Biochemist: The target is a cold-shock protein from Blautia: MKHLKMEKSDYKRGRINKVYGTVKYYNQQKCYGFIGTSDGKEYFFHISGLNKNYGGKPNADDNVEFKVSEPNDKGSVCAYNVKPILTLNMVRKALGKEHLHLKSKKDEYGNRVWLVLDDNNTIQTSDKGMSLEEVWDYVNDYQELLDDSMKYPCGC

The starting design is a 65-residue minibinder: SLSEEEKRYLKWARENPEEFREELKKAGLTDKQIDMAVEIVSEPGDPDGPPAYYVYKYIQFLLSQ

In silico complex, binder last:
């Protein structure tokens, strides 16, 4: 590859099936990051490799789908056509509708976990913390319960 | 985490940007790649934390292009 960022021709040479991963790191100033997969591999990406439907900039812990480029002469690959599956921006938007927000912490193994807080900073979930997917399930269950409550108004 | 040799490399690169640029140019990087690498090694961060690890990985990615 002759360029640092993904070029249009690099996209056309990709033949790899969909791969799922989690954004491990994103440098907002320099617009690069790494996506980790369940087998422990990490794939470089540049913001030019994001799918156009990526809502805002990537964050660590974003769950994504992506393609892997053809290896170059030195065997190097990168991620491109990076699509959002479940992102921090999506979760924050959903929580904000319920006047909730996130706070991160590290668990006993050093992994990032998330706490859901209300406007008084009262923790709404386990103080052990949750994965981003678990927070997403929480906020959708919360919204569903609230919506059901409004479907059956009092018989006044 | 980075080895002591890898940490010394990042420190040298940060402290000697013109020599670092020449090394990258000899390795075949473009001027744009070199500019980005120099800026990235200059970013502040915990030398034992994730930013330093990903700075090192980024430089290795550039050298593999």
């Amino acid at each position: 590859m002759k360029h640092l960022k993904m070029e249009k021709s690099d996209y056309k040479r990709g033949r790899i099936n969909k791969v799922y991963g989690t954004v491990k790191y994103y440098n907002q100033q320099k617009c690069y990051g790494f996506i980790g997969t369940s087998d422990g591999k990490e794939y470089f990406f540049h913001i030019s490799g994001l799918n156009k439907n990526y809502g805002g900039k990537p964050n660590a812990d974003d769950n994504v789908e992506f393609k892997v480029s053809e290896p170059n002469d030195k065997g190097s690959v990168c991620a491109y056509n990076v699509k959002p599956i479940l992102t921090l921006n999506m979760v924050r938007k959903a929580l904000g509708k319920e006047h909730l927000h996130l706070k991160s912490k590290k668990d006993e193994y050093g992994n990032r976990v998330w706490l859901v807080l209300d406007d008084n900073n009262t923790i709404q979930t386990s103080d052990k913390g949750m994965s981003l997917e678990e927070v997403w399930d929480y906020v959708n269950d919360y919204q569903e319960l609230l919506d059901d409550s409004m479907k059956y108004p009092c018989g006044c | 985490s980075l080895s002591e040799e890898e940490k010394r490399y990042l420190k040298w690169a940060r402290e000697n940007p013109e020599e670092f640029r020449e090394e990258l140019k000899k390795a075949g990087l473009t001027d744009k790649q070199i500019d980005m690498a120099v800026e990235i090694v200059s970013e502040p961060g915990d030398p034992d934390g994730p930013p330093a690890y990903y700075v090192y990985k980024y430089i290795q990615f550039l050298l593999s292009q």

All structures and effects on binding discussed here are computed, not measured.

What happens with Y58E in the binder?

Structural biologist: Y58, on helix 4, packs against the target's Y32 and F44. The substitution is expected to reduce affinity sharply. No reliable binding mode emerges, probably because a carboxylate is a poor replacement for a ring against these aromatic side chains.

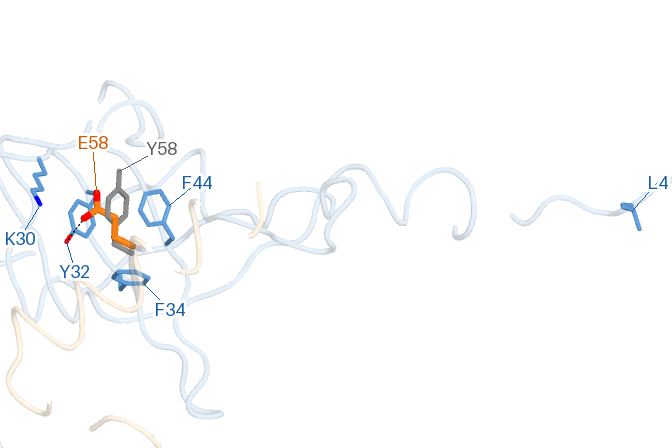
Y58E, with the old side chain in gray, the new one in orange, and target residues including Y32, F34 and F44 in blue. Throughout, dashed lines are the polar contacts of just the one model drawn; some don't hold up in repeat predictions, and the text doesn't count them.

Biochemist: What about L62D, further along that helix?

Structural biologist: L62 has no consistent contact with the target. Even so, aspartate is predicted to be strongly deleterious, and the binder's placement becomes uncertain. The contacts don't explain this, though leucine may support the binder's own fold.

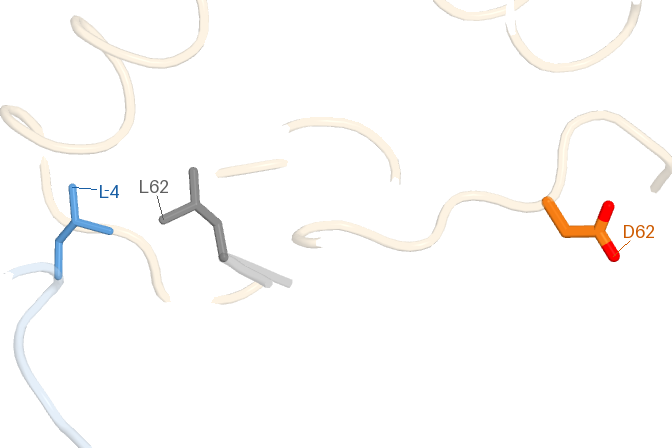
L62D overlaid on the template's pose, near target L4.

Biochemist: And the opposite charge, L62K?

Structural biologist: Replacing the same leucine with lysine is also expected to reduce affinity greatly, leaving no dependable pose. Since both charges fare badly, the position probably needs a hydrophobic side chain.

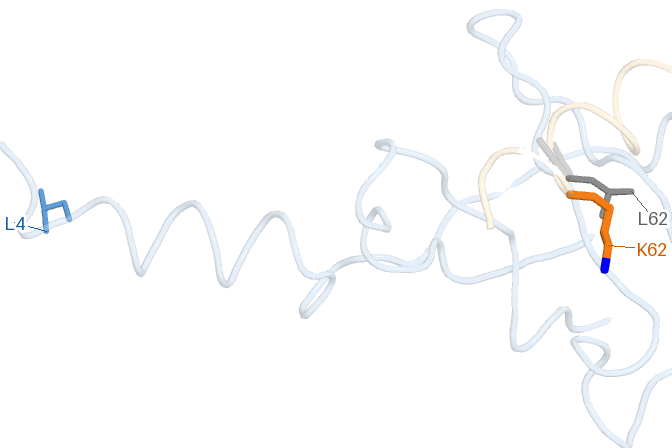
L62K beside target L4.

Biochemist: How does Y58W fare?

Structural biologist: It swaps the ring lying against target Y32 and F44 for a larger one, and is predicted to be deleterious. The complex cannot be modelled with confidence. Tryptophan is aromatic, but may be too bulky here.

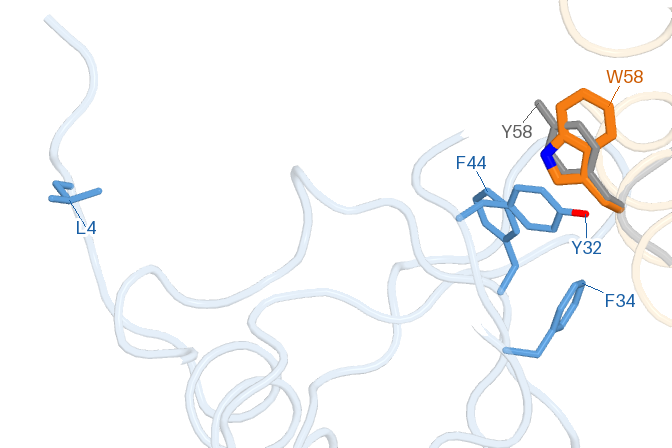
Y58W with target Y32, F34 and F44.

Biochemist: What does K57F do?

Structural biologist: K57, on helix 4, rests against the target's F34 and E42 and forms a salt bridge with the latter. Phenylalanine is expected to reduce affinity substantially. The docking becomes uncertain, plausibly because the ring cannot pair with the glutamate's charge.

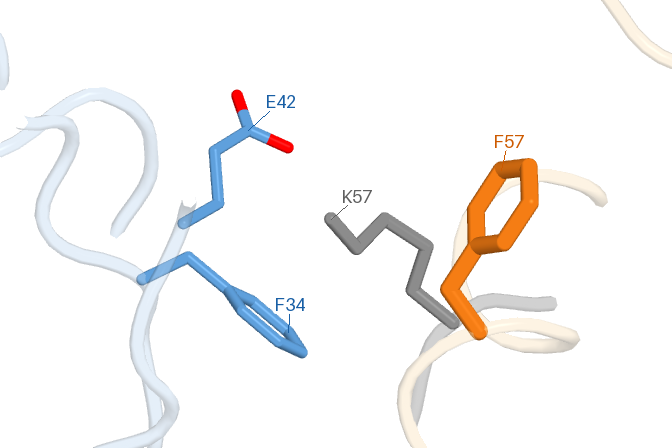
K57F superimposed on the template's pose, with target F34 and E42.

Biochemist: And E39Y, on helix 3?

Structural biologist: E39 lies against target K30 and makes a salt bridge to it. The variant is predicted to be deleterious and has no well-defined pose. Tyrosine could pack along a lysine, but the lost negative charge seems to matter more.

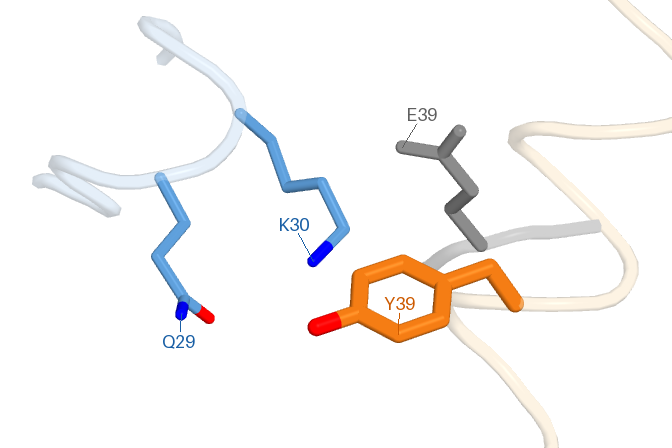
E39Y near target Q29 and K30.

Biochemist: What is the effect of F61R?

Structural biologist: F61, on helix 4, packs against the target's F44 and C78. With arginine there, the substitution is expected to reduce affinity severely. No convincing arrangement is found, and a flexible, charged side chain is probably ill suited to this nonpolar patch.

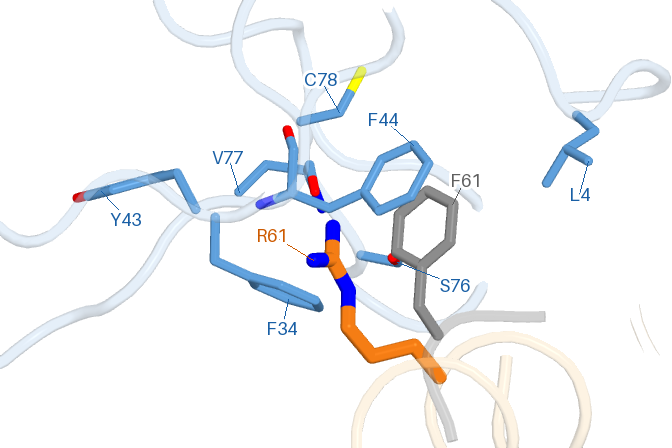
F61R laid onto the template's pose, with target residues including F44, V77 and C78.

Biochemist: How about Y54L?

Structural biologist: Y54, also on helix 4, contacts target Y25, F34 and E42, and hydrogen-bonds to E42. Leucine is predicted to be highly deleterious, with no trustworthy pose. It lacks both the flat ring and the hydroxyl, and this variant cannot tell us which matters more.

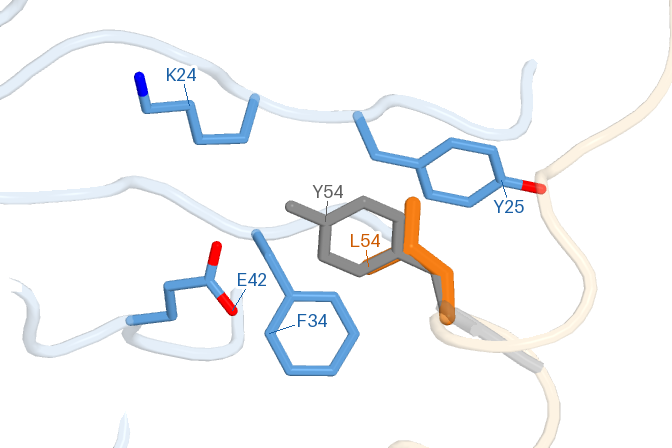
Y54L overlaid on the template's pose, with target K24, Y25, F34 and E42.

Biochemist: What about E43Y in the binder?

Structural biologist: E43 sits in the loop after helix 3 and hydrogen-bonds to target N27. This change is expected to reduce affinity. The binding mode is left unresolved, perhaps because tyrosine cannot place a hydrogen-bond acceptor where glutamate does.

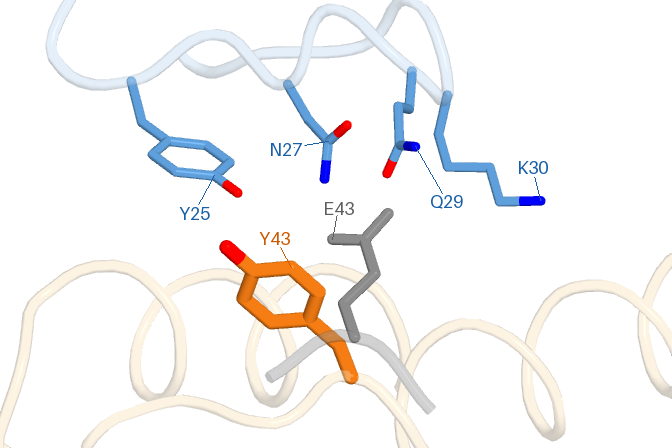
E43Y with target Y25, N27, Q29 and K30.

Biochemist: Back at position 57, what does K57S do?

Structural biologist: It removes the lysine that spans target F34 and E42, and is predicted to be strongly deleterious. Again the pose is unreliable. Serine is small and phenylalanine large, but neither is charged, which points to the salt bridge.

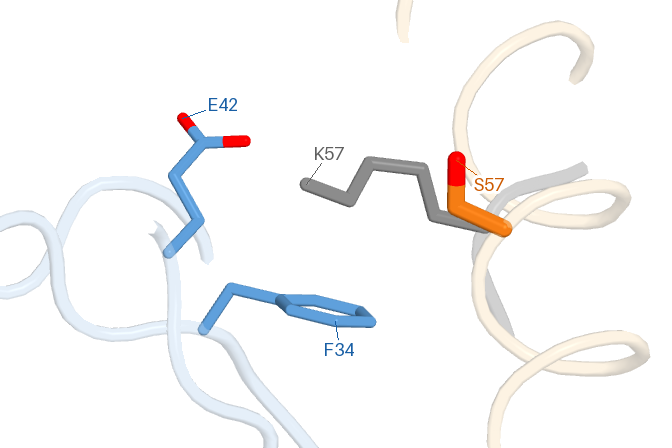
K57S superimposed on the template's pose, beside target F34 and E42.

Biochemist: And Q65R, at the C terminus?

Structural biologist: Q65 makes a backbone hydrogen bond with target K74 and another hydrogen bond with S76. Arginine is expected to reduce affinity, and no firm placement results. Its longer, positive side chain may fit this lysine-bearing loop poorly.

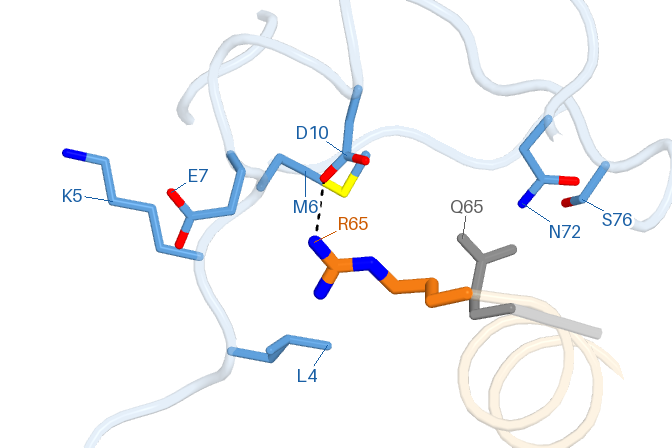
Q65R with target residues including E7, D10, N72 and S76.

Biochemist: What happens with Y58F?

Structural biologist: This takes only the hydroxyl off the ring that meets target Y32 and F44. It is predicted to be beneficial, and the variant becomes the template. F58 keeps both contacts. Together with the glutamate and tryptophan results, that suggests the site prefers a nonpolar ring of about this size.

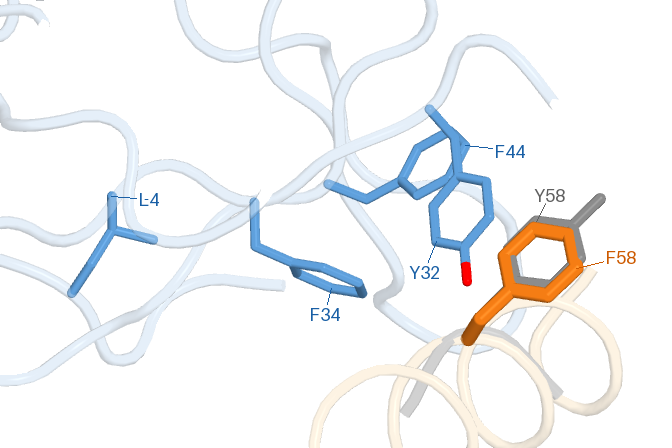
Y58F with target Y32, F34 and F44.

Biochemist: On that template, what does I40V do?

Structural biologist: I40, on helix 3, packs against the target's K30 and Y32. Valine is expected to enhance affinity, so it joins F58 in the template. V40 still touches K30 but no longer Y32. A lost contact doesn't explain a gain, though the smaller side chain may let its neighbors settle more comfortably.

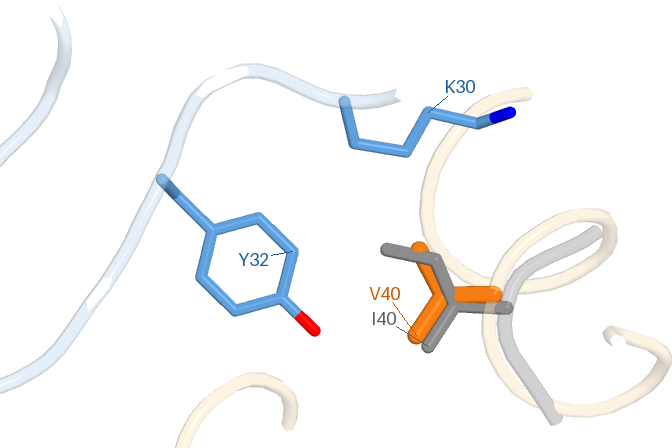
I40V beside target K30 and Y32.

Biochemist: How does F61L compare?

Structural biologist: It replaces the ring against target F44 and C78 with a smaller hydrophobic group, and is predicted to be markedly deleterious. L61 keeps F44 but loses C78, and the binder's Q65 loses its hydrogen bond to target S76. Hydrophobicity alone seems insufficient: the ring probably fills this patch and positions the binder's tail.

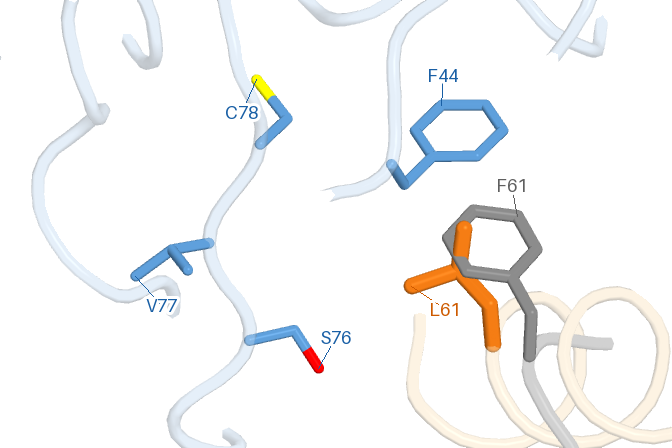
F61L with target F44, S76, V77 and C78.

Biochemist: And P51E?

Structural biologist: P51, early in helix 4, only grazes target Y25. The substitution is expected to enhance affinity and is carried into the template. E51 makes similarly slight contact with Y25, so the contacts offer no explanation. Glutamate may suit the start of the helix, where negative charge is generally favorable.

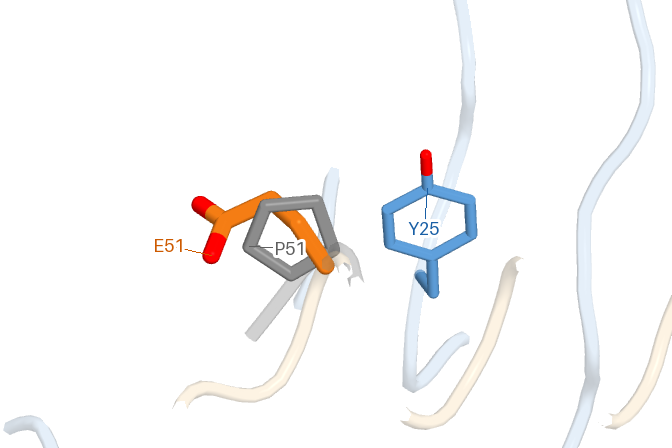
P51E near target Y25.

Biochemist: What about M36I?

Structural biologist: In the current template, M36 on helix 3 lies against target K30. Isoleucine is predicted to be neutral, and methionine stays. I36 makes the same contact, suggesting that either hydrophobic side chain can cover the lysine's aliphatic portion.

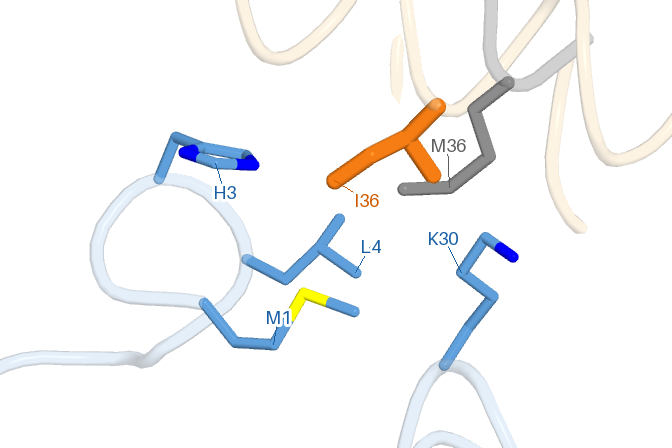
M36I with target M1, H3, L4 and K30.

Biochemist: What does K57Y do?

Structural biologist: K57 still packs against target F34 and pairs with E42. Tyrosine is expected to reduce affinity by a wide margin. Y57 keeps F34 but loses the salt bridge. Elsewhere, the binder's E43 gains a salt bridge to target K30, while its Y54 loses a contact with target K24. As with phenylalanine and serine, the missing positive charge is the likely cause.

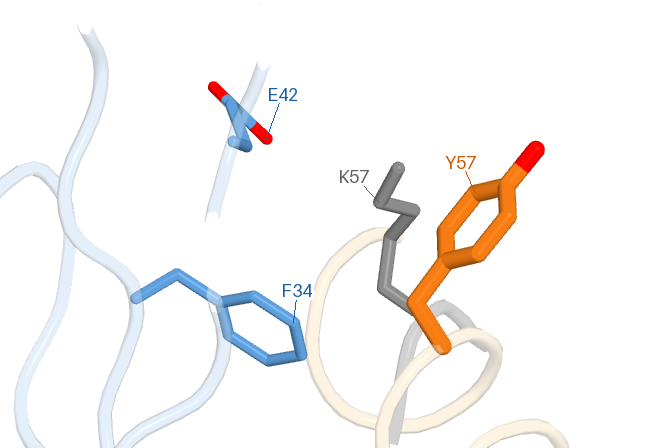
K57Y with target F34 and E42.

Biochemist: And P50E?

Structural biologist: P50, near the start of helix 4, has no stable contact with the target. The change is predicted to be neutral, so the template keeps proline. E50 just brushes target K24 and R112, apparently too loosely for the opposite charges to help.

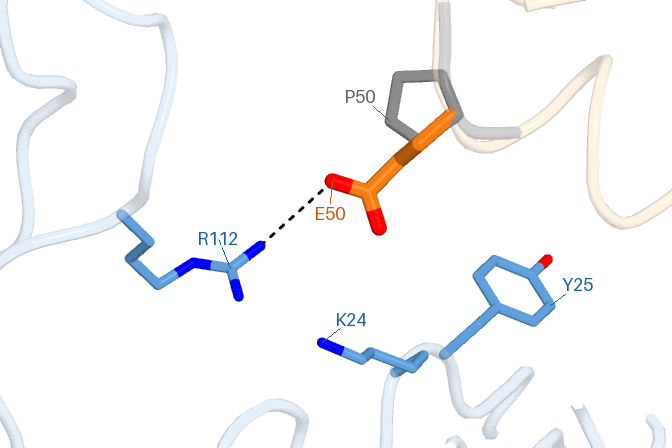
P50E near target K24, Y25 and R112.

Biochemist: What about F58W?

Structural biologist: F58 sits against target Y32 and F44, and enlarging it is predicted to be strongly deleterious. W58 retains both contacts, and the binder's E51 now packs against and hydrogen-bonds to target Y25. However, binder E43 loses its hydrogen bond to target N27, and binder Y54 loses target K24. The bulkier ring probably shifts the binder, consistent with Y58W.

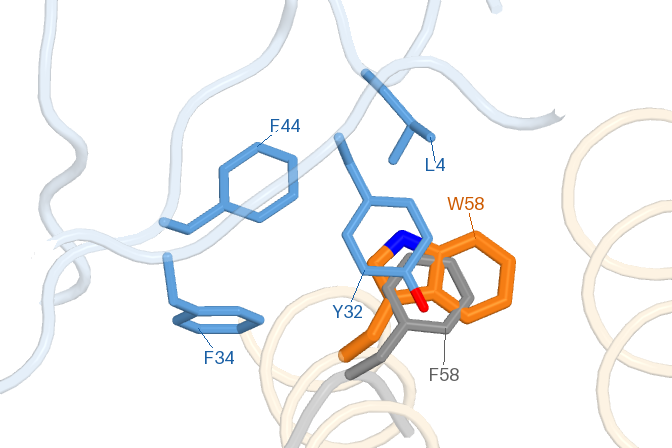
F58W with target Y32, F34 and F44.

Biochemist: Which design comes out best overall?

Structural biologist: The one carrying I40V/P51E/Y58F. Its interface is modelled with confidence, and it is expected to enhance affinity greatly relative to the starting design.

Its sequence is: SLSEEEKRYLKWARENPEEFREELKKAGLTDKQIDMAVEVVSEPGDPDGPEAYYVYKFIQFLLSQ

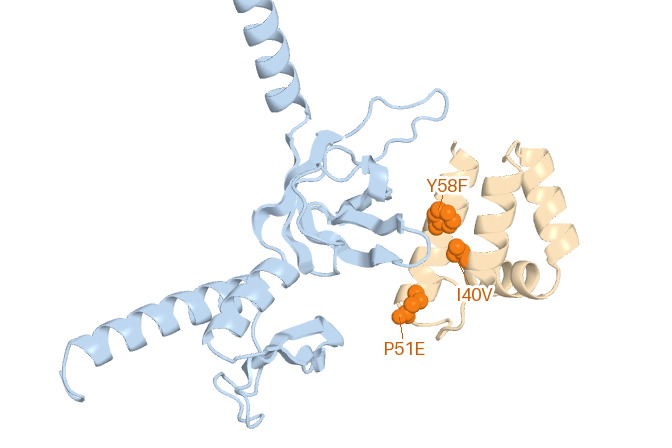
The final complex, with the target in pale blue, the binder in pale orange and the side chains that differ from the start as orange spheres.

Biochemist: So what does this target want from a binder?

Structural biologist: The predictions favor a helix that lays rings across the target's aromatic strands. That means binder Y54 against target Y25, F34 and E42, F58 against Y32 and F44, and F61 against F44 and C78. Target E42 is best met by a positive charge, from binder K57, alongside hydrogen bonds from Y54 and Y53, although Y53 is never varied here.

At one edge, they favor an acidic residue at binder position 39 to pair with target K30, flanked by methionine or isoleucine at 36 and a compact valine at 40. Binder E43 hydrogen-bonds to target N27, and glutamate is preferred to proline at 51. At the other edge, binder S64 and Q65 hydrogen-bond to the target loop around S76.

They disfavor charge at binder positions 58, 61 and 62, tryptophan at 58, leucine in place of the rings at 54 and 61, and arginine at 65. They also argue against uncharged replacements for the binder's E39, E43 and especially K57.